The surface this binder covers is a helical face of an Hpt domain-containing protein from Roseovarius, where glutamates and aspartates lie among leucines and alanines. The binder is a nanobody, and we number both chains sequentially, without an antibody numbering scheme. Every structure and binding effect here is predicted, not measured.

Here is the target: MLGEHHSEKMPESMRRGIETLRVKFVDEMDSRILSIEAAVADIRNYETCTEAASAIAIAAHNLAGLAPSLGFEEIGTVAAETEQLWEKVRENALLRQCSESERQPALAKVEALLDLLEKTLEEEPFALCAS

And here is the starting nanobody: QVQLVQSGGGLVQAGGSLRLSCAASVRVHIRYDVGWYRQAPGKQRELVADIPRDGSTNYADSGKGRFTISRDNAKNTVYLQMNRLKPEDTAVYYCHASSQRISHPSAWGQGTQVTVSS

Predicted structure:
Amino acid sequence: MLGEHHSEKMPESMRRGIETLRVKFVDEMDSRILSIEAAVADIRNYETCTEAASAIAIAAHNLAGLAPSLGFEEIGTVAAETEQLWEKVRENALLRQCSESERQPALAKVEALLDLLEKTLEEEPFALCAS
Amino acid sequence: QVQLVQSGGGLVQAGGSLRLSCAASVRVHIRYDVGWYRQAPGKQRELVADIPRDGSTNYADSGKGRFTISRDNAKNTVYLQMNRLKPEDTAVYYCHASSQRISHPSAWGQGTQVTVSS
């Protein structure tokens, strides 16, 4: 559970706006987890994995851009690392190179990202209302 | 490792109802698709109903219209409501939690006997 920093006061309307975006971010978490998992499964089922690697990199990019501003700093960090690794996997797939040495750390990082997303969903009160 | 503890089975007359419960050790709706299976003597285990993480529900033809799967996320429990039971519903019922993630290995509940007398 992330606490708020007390270094600056924020206008009430902006604080409500950020909290609204945080709730929406968490409400969409099931969908994000499912789409990332589907892309990971597609990596194993295709001879060239460009589309699946691109899907993972795009999802990670969006999380890296959004999560820190909503107070989810660790998600942002791990998502940025995930994006970098999966962009490299995508580039190698475009060149018809299959590198287990690149794919294994990329898979480990996206699994860590999924763990963080699952933990965040478990800890937020609104997750219980989504299904 | 997720652990699943079942309850709610027993003996019932044809036409009666039972509700099976499957209580999980973790918040199952976050990590697992859950299904109910049954196995009658001499038969293969077969899917009865499932409730994936997205909350949709699917039913095998044998129980469609009579059985309802549901989930209480606050209690980490999945239910199978069985109405208008028939003798051919007699079986051991198992709940099963599964995931595509390697860190979330699948698990079976211990099984519960449902016996429907004529």

Each mutant is built on, and compared with, the best design so far, which we call the parent.

## Mutant 1: H104L

We begin with H104L, whose predicted binding is far weaker than the parent's. In the binder's CDR3, H104 rests against target E118 and hydrogen-bonds to it. With leucine, no reliable pose emerges, perhaps because a hydrocarbon side chain cannot make that bond.

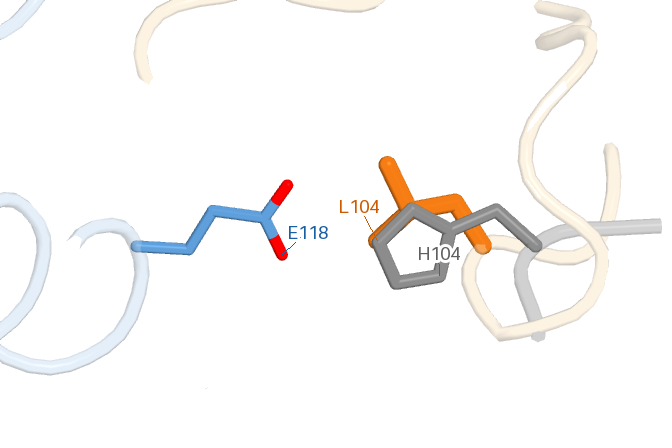
H104L beside target E118, with the old side chain gray, the new one orange and target residues blue. Throughout, dashed lines are the polar contacts of just the one model drawn; a bond that most other predictions lack is treated as absent in the text.

## Mutant 2: R31E

R31E, applied to this nanobody, yields a much looser binder in the model. R31, in CDR1, forms salt bridges with target E118 and E122. Glutamate would face them with a like charge, which probably explains why the complex becomes uncertain.

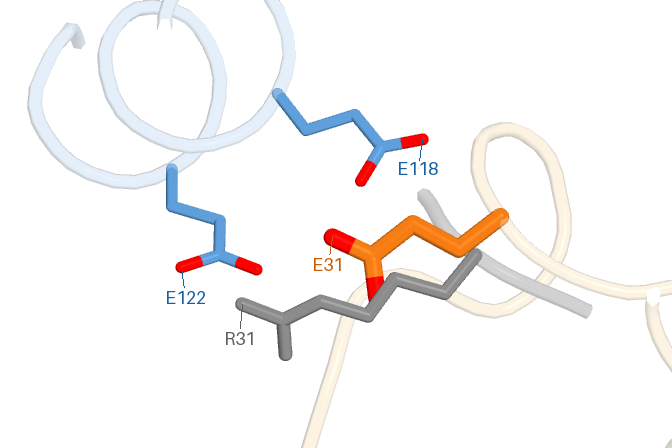
R31E with target E118 and E122.

## Mutant 3: R27F and R101N

With R27F and R101N, predicted engagement fades sharply. Binder R27 hydrogen-bonds to the backbone of target E122 and lies against E122 and L128. Binder R101 forms salt bridges with target E111, D115 and E118, hydrogen-bonds to the E111 backbone, and touches E37 and L114. The mutant has no dependable placement. Losing that network looks costly, but we cannot separate the two substitutions.

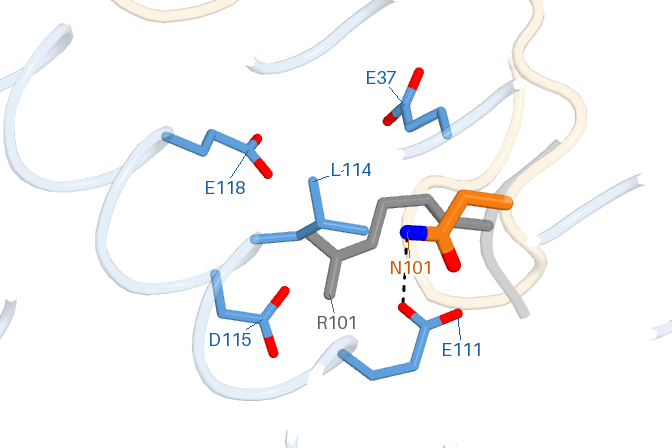
R101N with target E37, E111, L114, D115 and E118.

## Mutant 4: R53M

For R53M, computed binding is far below the parent's. In CDR2, R53 leans on target L34 and makes a salt bridge with E37. Methionine is long and greasy but uncharged, and the pose becomes doubtful, suggesting that packing alone is insufficient here.

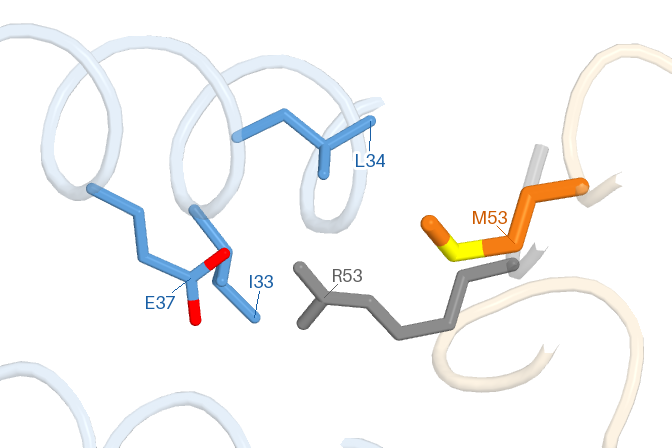
R53M with target I33, L34 and E37.

## Mutant 5: R27D and R31L

R27D and R31L together yield a much looser predicted binder. Both original arginines reach target E122, and R31 also reaches E118. The model cannot settle on an arrangement without them. Plausibly, trading two positive charges for one negative charge suits this acidic patch poorly.

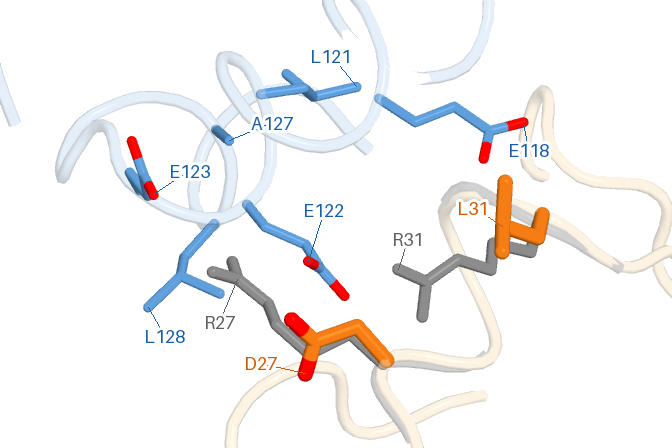
R27D and R31L, laid onto the parent's pose, near target E118, E122 and L128.

## Mutant 6: R31W

The R31W mutant's engagement likely falls steeply. Tryptophan offers a broad ring but cannot replace the salt bridges to target E118 and E122, and no trustworthy pose results. Acidic, aliphatic and aromatic replacements all lack arginine's positive charge, so that may be what matters.

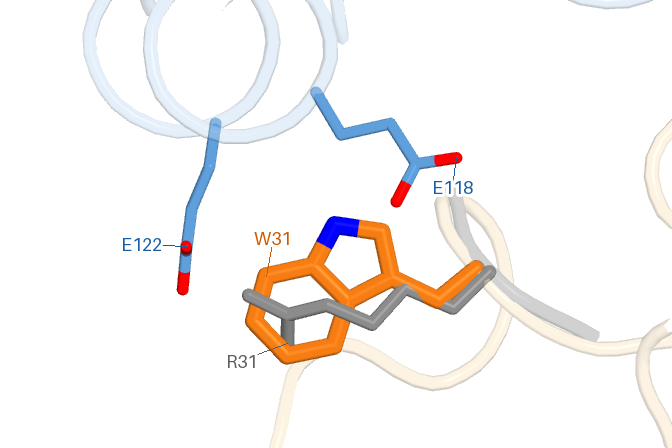
R31W with target E118 and E122.

## Mutant 7: I30Y

Next is I30Y, whose modelled binding is weaker than the parent's. I30, in CDR1, nestles against target E118, L121 and E122. Tyrosine leaves the binder's position uncertain; its larger, polar-tipped ring may fit less well than a compact hydrophobic branch.

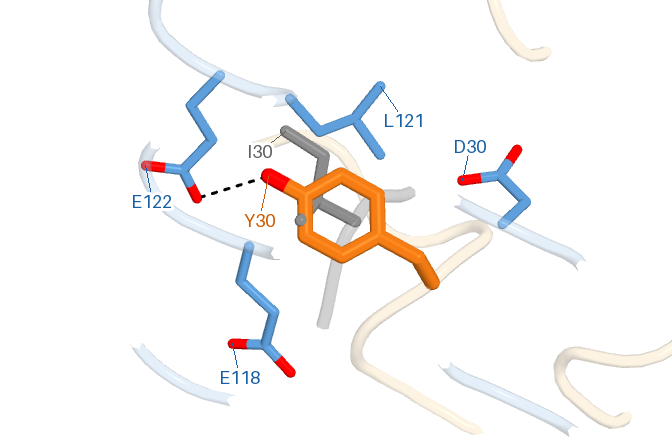
I30Y with target D30, E118, L121 and E122.

## Mutant 8: R53Q and R101Q

R53Q with R101Q gives a far looser binder by prediction. Glutamine can hydrogen-bond, but cannot reproduce R53's salt bridge to target E37 or R101's to E111, D115 and E118. No convincing complex forms, consistent with a need for charge at one or both positions.

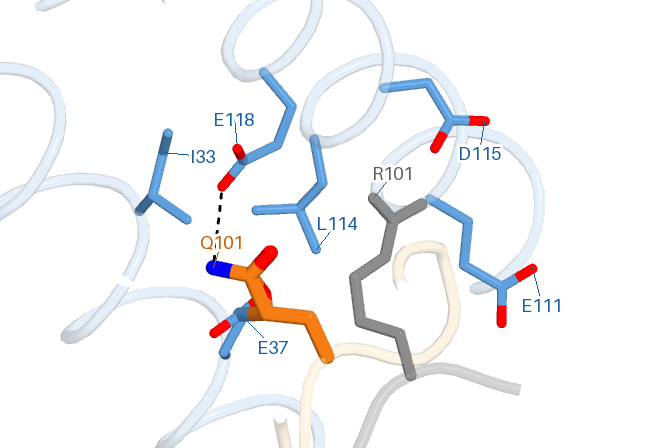
R101Q with target E37, E111, L114, D115 and E118.

## Mutant 9: V28I and Q100L

With V28I and Q100L, predicted engagement intensifies greatly. Binder position 28 makes no lasting target contact before or after. In CDR3, Q100 only grazes target E37 and A41, whereas L100 settles against E37, A38 and A41. Elsewhere, binder D54 gains contact with target L34, and binder R27 loses its packing against E122.

Leucine covering two small, nonpolar alanines is an appealing explanation, although neither substitution is tested alone. Both carry forward in the new parent.

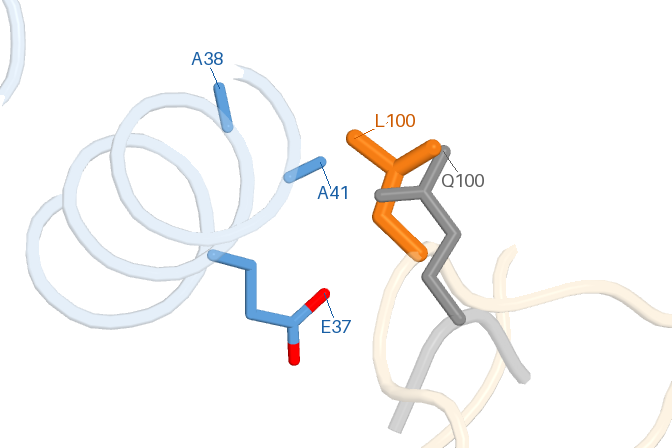
Q100L with target E37, A38 and A41.

## Mutant 10: R53H

For R53H, expected binding is much weaker than the new parent's. Histidine is shorter than arginine and mostly neutral, so it probably cannot sustain the salt bridge to target E37 while covering L34. The model finds no secure placement.

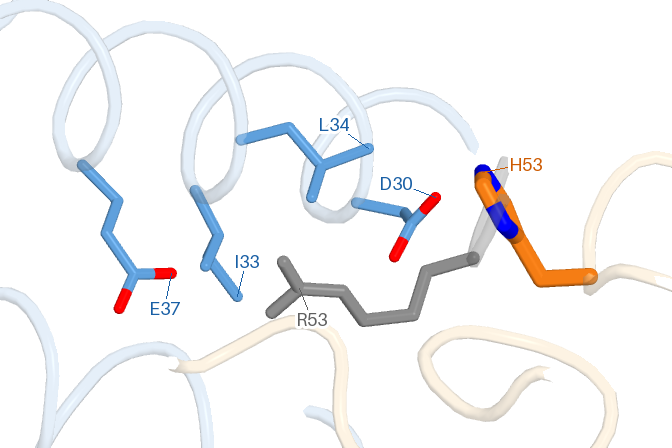
R53H with target D30, I33, L34 and E37.

## Mutant 11: I30N and D54E

I30N and D54E yield a far looser computed binder, with an unresolved pose. Asparagine puts a polar amide where binder I30 meets target L121, while glutamate lengthens the acidic side chain beside target L34. Either could be responsible.

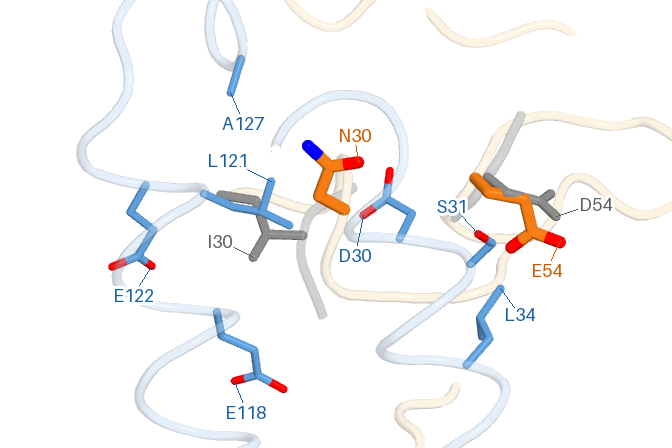
I30N and D54E, laid onto the parent's pose, near target L34, E118, L121 and E122.

## Mutant 12: H29A and R53E

With H29A and R53E, engagement likely fades dramatically. Binder H29 has no persistent target contact, while R53E turns the partner of target E37 into a like charge. The pose is again unreliable. Charge reversal is the natural suspect, though H29A may contribute.

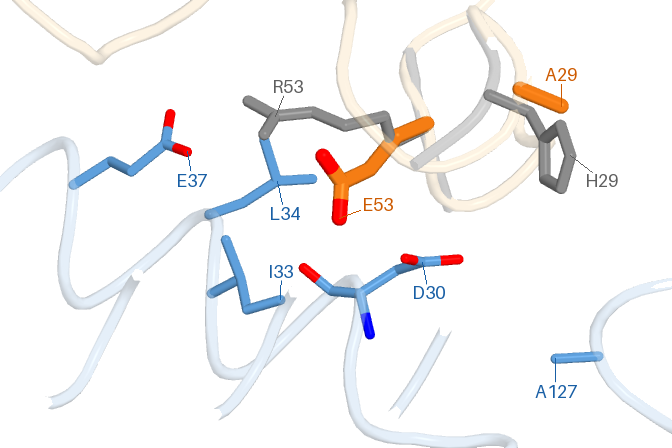
R53E and H29A, laid onto the parent's pose, near target L34, E37 and A127.

## Mutant 13: D54L

Now consider D54L, whose predicted binding is stronger than the parent's. In CDR2, aspartate touches only target L34; leucine reaches both S31 and L34, although binder L100 loses contact with target E37. Presumably leucine is a better neighbour for L34, and removing negative charge may also help on this acidic face. This mutant becomes the parent.

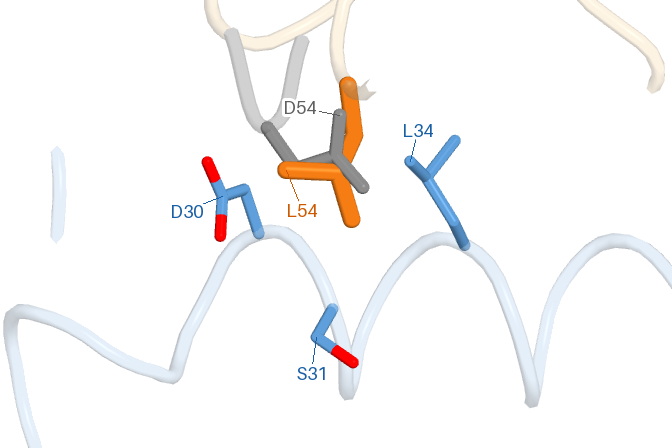
D54L with target D30, S31 and L34.

## Mutant 14: L100Y

L100Y yields a much looser binder in the calculation. Leucine lies over target A38 and A41. Tyrosine instead hydrogen-bonds to E37 and presses against V40 and R44, and the whole binder shifts. Its R27 picks up target L121, and its H29 and I30 pick up target D30. But I30 leaves L121 and E122, and binder R53 leaves L34. The ring seems too bulky for leucine's place, and the new contacts apparently do not compensate.

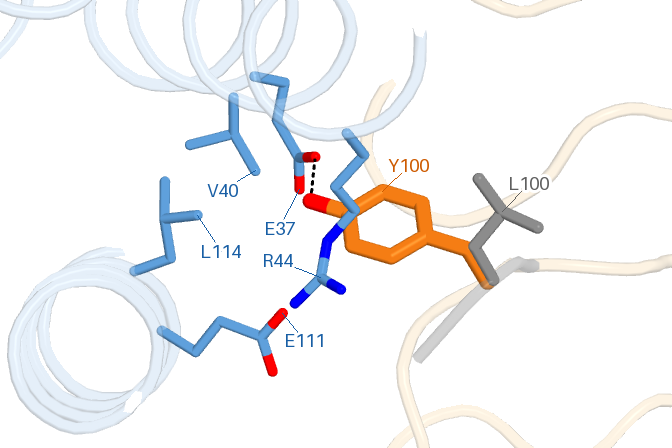
L100Y, with the parent laid onto the new pose, near target E37, V40 and R44.

## Mutant 15: I102D and H104K

With I102D and H104K, predicted engagement drops sharply. Binder I102 rests on target R44, and binder H104 hydrogen-bonds to target E118. Both substitutions offer opposite charges to those partners, yet no credible pose appears. Charge matching may not replace the original shapes, but we cannot tell which substitution is responsible.

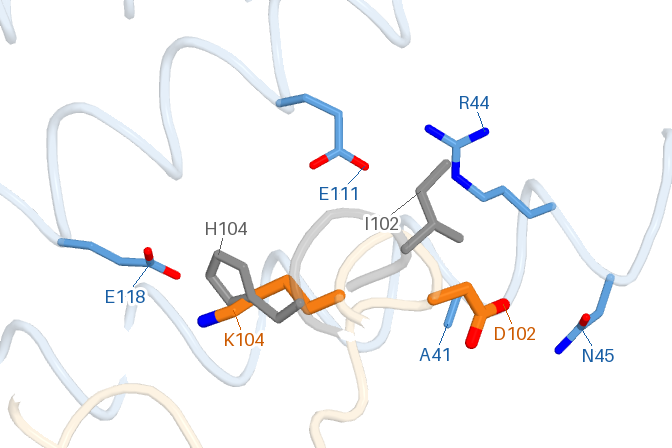
H104K and I102D, laid onto the parent's pose, near target R44 and E118.

## What this target wants

The best design is mutant 13, which carries V28I, D54L and Q100L. Its interface is confidently modelled, and its predicted binding is far stronger than the starting nanobody's.

Its sequence is: QVQLVQSGGGLVQAGGSLRLSCAASVRIHIRYDVGWYRQAPGKQRELVADIPRLGSTNYADSGKGRFTISRDNAKNTVYLQMNRLKPEDTAVYYCHASSLRISHPSAWGQGTQVTVSS

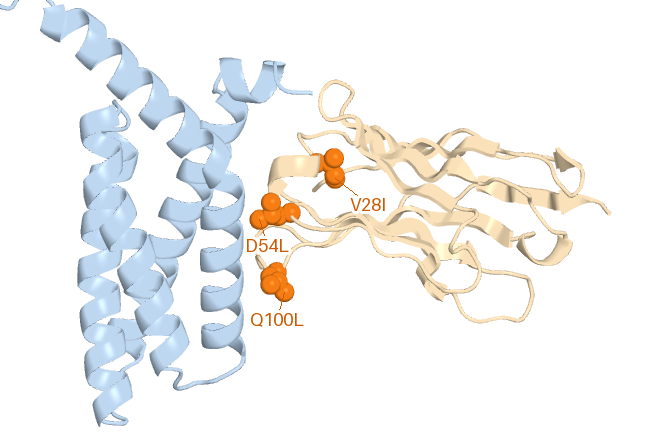
The final complex, with the target pale blue, the binder pale orange and side chains that differ from the start as orange spheres.

The predictions favor arginines facing the target's acids: binder R31 against E118 and E122, R53 against E37, and R101 against E111, D115 and E118. They also favor keeping binder H104 for its hydrogen bond to target E118. The case for R101, like that for binder R27 beside target E122, rests on contacts and paired substitutions.

Around these polar anchors, they favor medium-sized aliphatic side chains: binder I30 on target L121, L54 on S31 and L34, L100 on A38 and A41, and, more tentatively, I102 on R44. They argue against neutralizing or reversing the arginines, placing tyrosine at binder position 30 or 100, and assuming that an opposite charge will improve an existing contact.